# Mutating a nanobody against a glyoxalase superfamily protein

The target was a glyoxalase/bleomycin resistance protein/dioxygenase superfamily protein from Oxalobacteraceae.

Target sequence: MHAWLKPAIPKLASLNIERSVVFFEHLGFERVLVEPTVAMVSRGPVDIHFWLTSDASVPRATGCRVNVDDIEALYQEYLALDVVHPDDLLGDKAWGKREFSILDIDGNVLTFAAAIPAAA

Starting nanobody, numbered sequentially: QVQLVESGGGLVQAGGSLRLSCAASGFTSRFLILYWYRQAPGKEREWVAAIVSDGSIIRYADSVKGRFTISRDNAKNTVYLQMNSLKPEDTAVYYCNVLEVSARGPADDYWGQGTQVTVSA

All structures and outcomes here were predicted by computation, and none was measured.

## Trial 1

I57L and P106W were tried together. In CDR2, Ile57 lay against target Glu25 and His26; in CDR3, Pro106 rested on target Arg60 and Asp106. Predicted affinity fell sharply, so the starting design remained the baseline. No reliable pose emerged. Tryptophan may have been too bulky for the proline's site, though leucine could also have contributed.

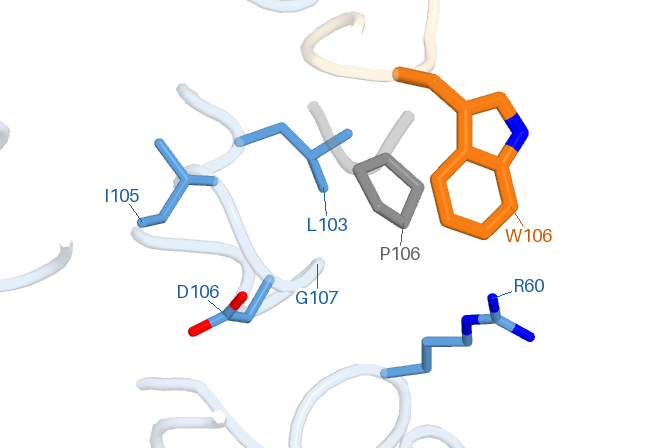
P106W near target Arg60, Ile105 and Asp106, with the old side chain gray, the new one orange and target residues blue. Dashes in these pictures mark polar contacts in a single prediction; some don't hold up in repeat predictions, and the text doesn't count them.

## Trial 2

F31W enlarged a CDR1 ring that contacted target Phe23, His26 and Val83, while R104G removed a CDR3 side chain touching target Pro86. Predicted binding was greatly reduced, and both were discarded. The model could not place this variant with confidence, leaving crowding at 31 and a looser CDR3 as possible causes.

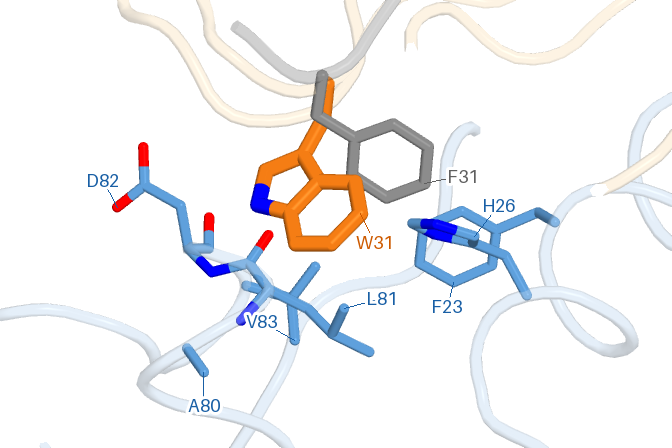
F31W overlaid on the baseline pose, near target Phe23, His26 and Val83.

## Trial 3

R30I replaced a CDR1 arginine that grazed target Asp82, and D109W replaced a CDR3 aspartate salt-bridged to target Arg19. Predicted affinity was much lower, and neither was kept. The pose became uncertain. Losing the charge partner of Arg19 was a plausible cause, but the mutations were not separated.

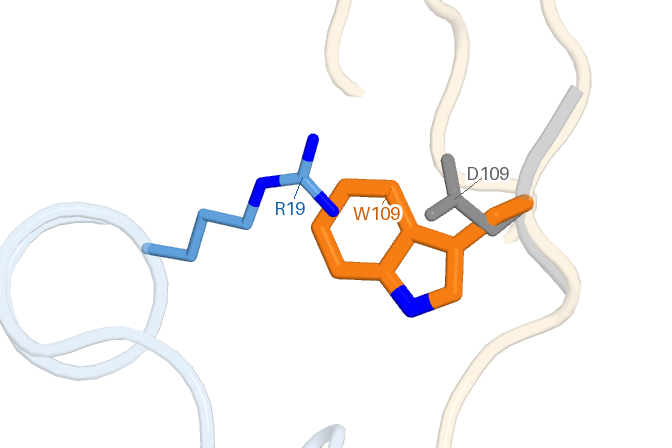
D109W overlaid on the baseline pose, beside target Arg19.

## Trial 4

V52I lengthened a CDR2 side chain that sat against target His26. Predicted binding was reduced, and valine stayed. There was no dependable pose to inspect, but a penalty for one added carbon suggested little spare room beside this target helix.

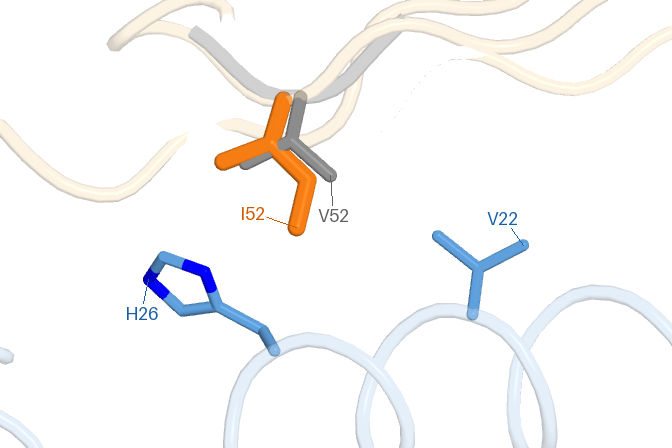
V52I with target Val22 and His26.

## Trial 5

A103G removed a CDR3 methyl group that contacted target Val83. Predicted affinity increased, and this became the baseline. Gly103 only brushed the target, along Val83 to Pro86 and at Leu103. Such light contacts did not explain the gain; glycine's backbone freedom may have let the loop settle more comfortably.

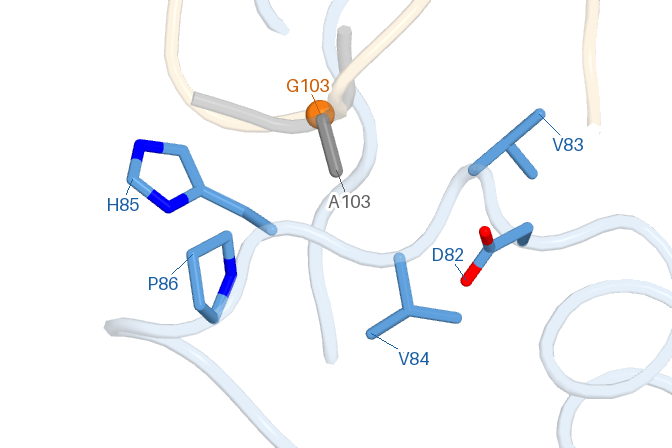
A103G beside the target loop from Asp82 to Pro86.

## Trial 6

F31Y added a hydroxyl to the ring lying against target Phe23, His26 and Val83. N97Q lengthened a CDR3 residue hydrogen-bonded to target Arg19. Predicted affinity was lower, so the baseline stood.

Tyr31 contacted target His26 and Leu81 and hydrogen-bonded to the Ala80 backbone, while Gln97 scarcely reached Arg19. Binder Ile57 gained contact with His26, but Val52 lost it, and the hydrogen bonds from binder Tyr37 to Arg19 and Ser56 to His26 disappeared. These scattered losses suggested a shifted interface, for which either mutation could have been responsible.

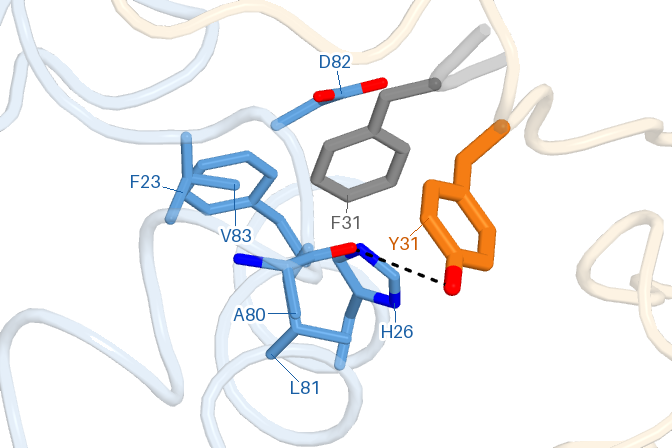
F31Y among target Phe23, His26, Ala80, Leu81 and Val83.

## Trial 7

S102T and D109E were conservative changes in CDR3, where Ser102 lightly touched target Asp82 and Asp109 paired with target Arg19. Predicted binding was improved, and both were carried forward. Thr102 remained peripheral and Glu109 kept the salt bridge. Glutamate's longer reach might have suited the arginine, or threonine might have steadied the loop; the contacts did not distinguish these ideas.

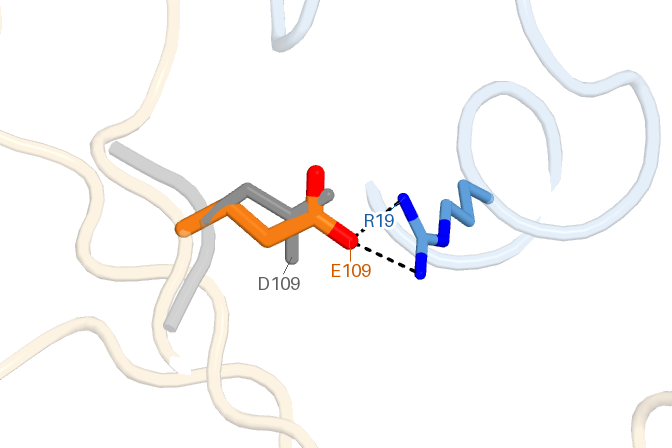
D109E with target Arg19.

## Trial 8

I57V shortened the CDR2 residue that, in this baseline, leaned on target Glu25. Predicted binding was essentially unchanged, and the mutation was not adopted. Val57 reached both Glu25 and His26, so isoleucine's extra carbon appeared dispensable.

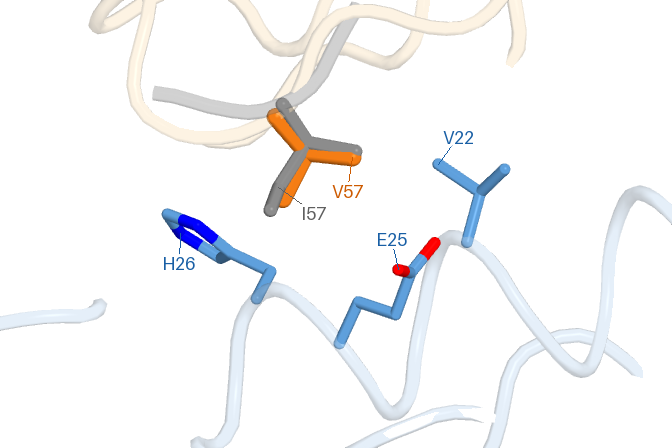
I57V with target Val22, Glu25 and His26.

## Trial 9

A107P altered a CDR3 residue that lay against target Ile105 and shared a backbone-to-backbone hydrogen bond with it. Predicted affinity decreased steeply, and alanine was retained. No convincing pose was found. Proline lacks an amide hydrogen and restricts backbone angles, either of which could have disrupted that pairing.

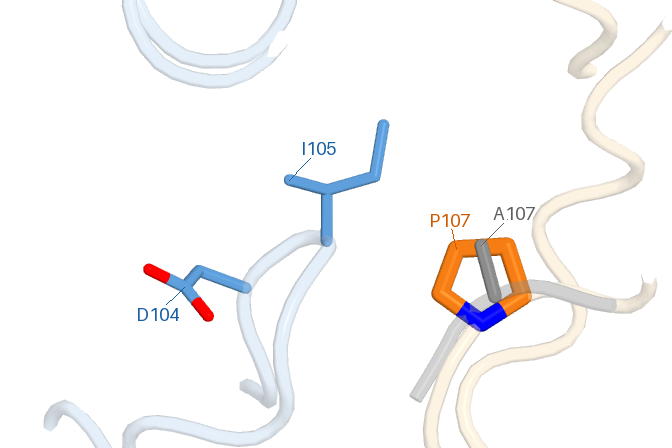
A107P with target Asp104 and Ile105.

## Trial 10

D54R reversed the charge of a CDR2 residue hydrogen-bonded to target His26. L99G removed a CDR3 side chain that contacted target Arg19 and Ile105. Predicted affinity was far lower, and the pair was dropped. The binder's placement was unresolved. Glycine may have left a cavity where leucine had supplied nonpolar contact, although the new arginine could also have interfered.

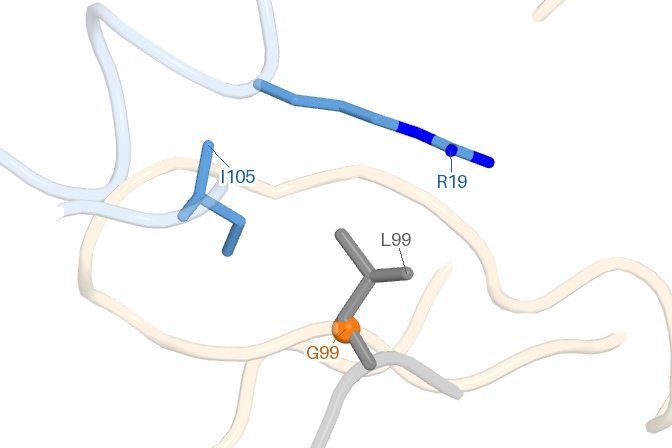
L99G overlaid on the baseline pose, with target Arg19 and Ile105.

## Trial 11

F31L was combined with I57V. Binder Phe31 still touched target Phe23, His26 and Val83, and Ile57 touched target Glu25. Predicted affinity was higher, and both entered the baseline.

Leu31 lay against target His26 and Asp82, and Val57 against Val22, Glu25 and His26. Binder Arg30 gained contact with target Asp82 and binder Arg104 formed a salt bridge with target Asp87, while binder Ile33 lost target Val22. Since I57V alone had been neutral on the same baseline, the gain probably came from F31L or the combination. The smaller leucine may have let neighboring residues approach the target's acidic loop.

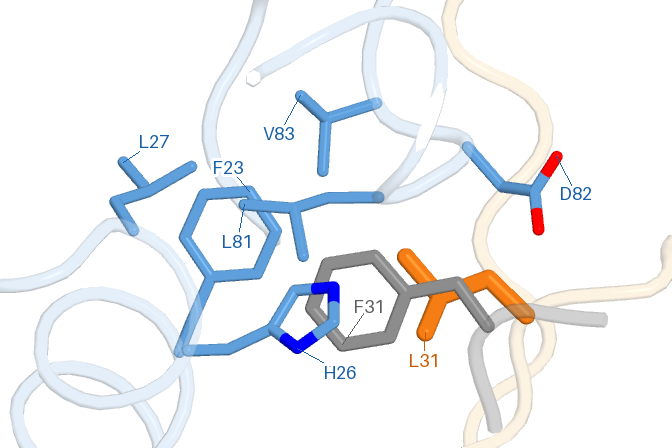
F31L among target Phe23, His26, Asp82 and Val83.

## Trial 12

V57N made the contact with target Val22, Glu25 and His26 more polar. A107W added bulk at the residue whose backbone paired with target Ile105. Predicted binding was severely reduced, and the baseline was kept. With no trustworthy pose, crowding of that backbone pairing and loss of nonpolar contact at 57 both remained plausible.

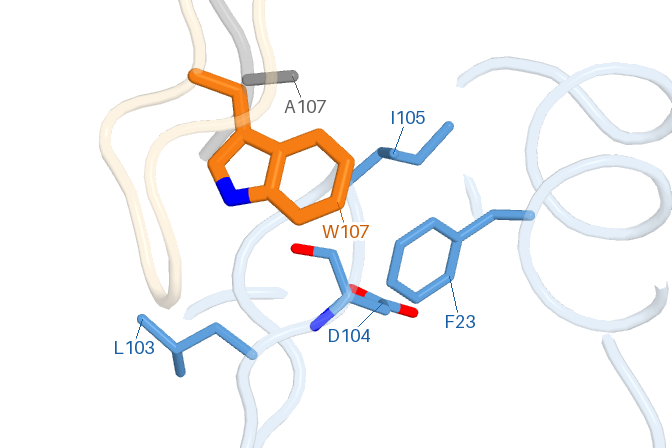
A107W overlaid on the baseline pose, near target Phe23, Asp104 and Ile105.

## Trial 13

G103F put a ring where glycine had only skimmed target His85 and Leu103. Predicted binding was about the same, so glycine stayed. Phe103 spread along target Val83 to Pro86, but the salt bridge from binder Arg104 to target Asp87 was lost, perhaps offsetting the added contact. The site apparently had room, which argued against simple crowding as the reason glycine had outperformed alanine.

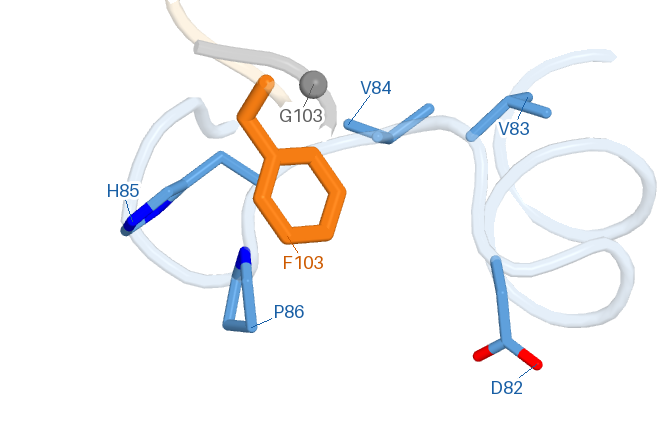
G103F beside the target loop from Asp82 to Pro86.

## Trial 14

D54E lengthened a residue now only marginally touching target His26 and Leu81. P106V replaced the proline seated on target Arg60, Asp106 and Gly107. Predicted affinity decreased markedly, and neither was retained. Glu54 made no consistent contact, while Val106 kept Arg60 and Asp106 but lost Gly107. These small differences hardly accounted for the drop. Proline may have been holding CDR3 in shape, consistent with trial 1, but it was never mutated alone.

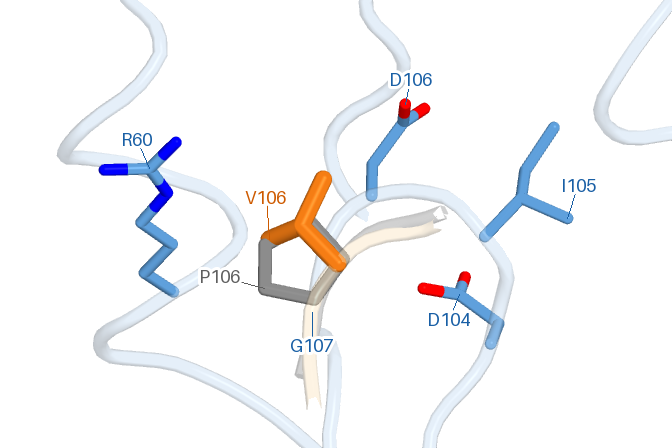
P106V with target Arg60, Asp106 and Gly107.

## Trial 15

R104N shortened and neutralized a residue that rested on target His85, hydrogen-bonded to it and salt-bridged to target Asp87. Predicted binding was reduced, and arginine was kept. Asn104 contacted only target Pro86, presumably lacking the reach and charge for the earlier interactions.

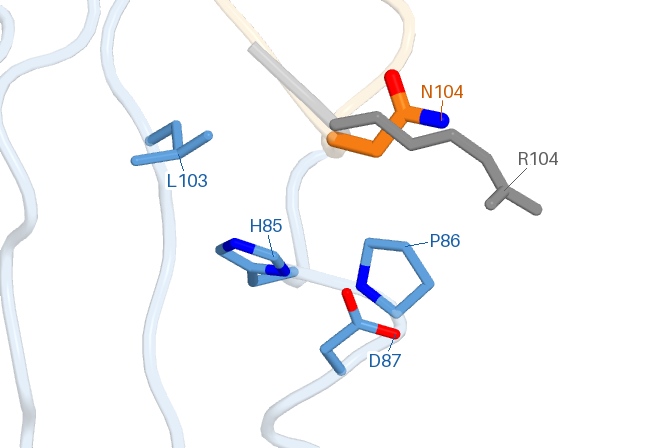
R104N with target His85, Pro86 and Asp87.

## Trial 16

Y35F removed the hydroxyl from a CDR1 ring lying against target Arg19, and A50G trimmed a CDR2 residue that grazed target Val22. Predicted binding was effectively unchanged, and the baseline stood. Phe35 contacted Arg19 and Val22, while Gly50 had no persistent partner. Binder Tyr37 and Asn97 lost their hydrogen bonds to Arg19, with Tyr37 bonding to target Asn16 instead. The new interactions may have balanced the losses.

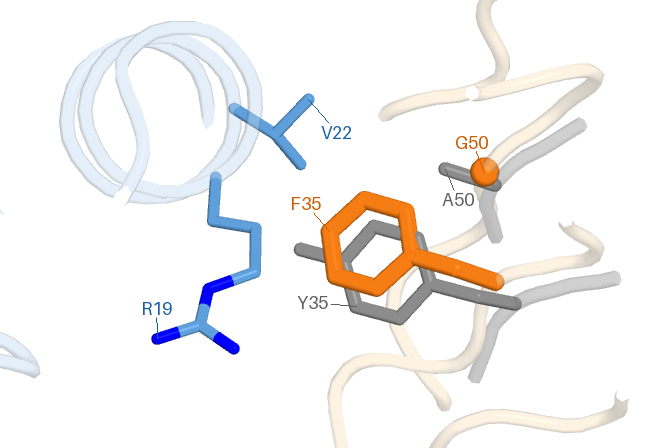
Y35F and A50G with target Arg19 and Val22.

## The final design

The best design came from trial 11 and carried F31L, I57V, S102T, A103G and D109E. Its predicted affinity was much higher than the starting nanobody's, and its interface was modelled with confidence.

Final sequence: QVQLVESGGGLVQAGGSLRLSCAASGFTSRLLILYWYRQAPGKEREWVAAIVSDGSVIRYADSVKGRFTISRDNAKNTVYLQMNSLKPEDTAVYYCNVLEVTGRGPADEYWGQGTQVTVSA

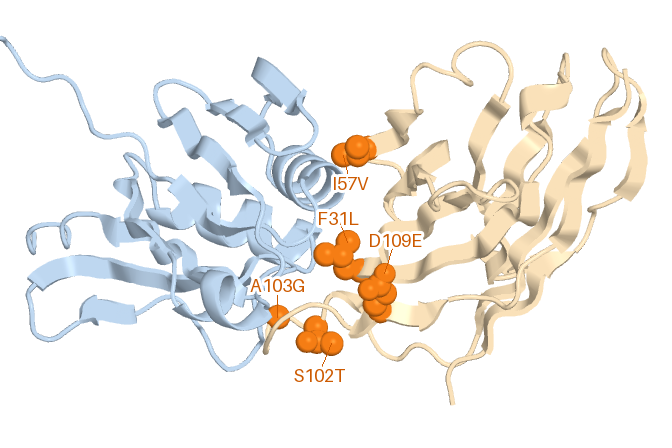
The final complex, with the target pale blue, the binder pale orange and side chains that differ from the start as orange spheres.

## What this target wants

The predictions favor surrounding target Arg19 with an acid at binder position 109, a ring at 35 and leucine at 99. Binder Tyr37 and Asn97 added hydrogen bonds there, although these seemed exchangeable for other contacts. Against target Val22, Phe23, Glu25 and His26, they favor modest aliphatic side chains: leucine at 31, valine at 52, and valine or isoleucine at 57. Binder Ile33 and Val101 covered Phe23 but were never varied.

In CDR3, the predictions favor keeping Ala107 for its backbone bond to target Ile105, Arg104 to reach target His85 and Asp87, and probably Pro106. Position 103 accepted glycine or phenylalanine about equally.

The clearest changes to avoid, because each was tested alone, are proline at 107, isoleucine at 52 and asparagine at 104. Every variant that introduced tryptophan, at 31, 106, 107 or 109, also had much lower predicted affinity, though each carried a second mutation that may have shared the blame.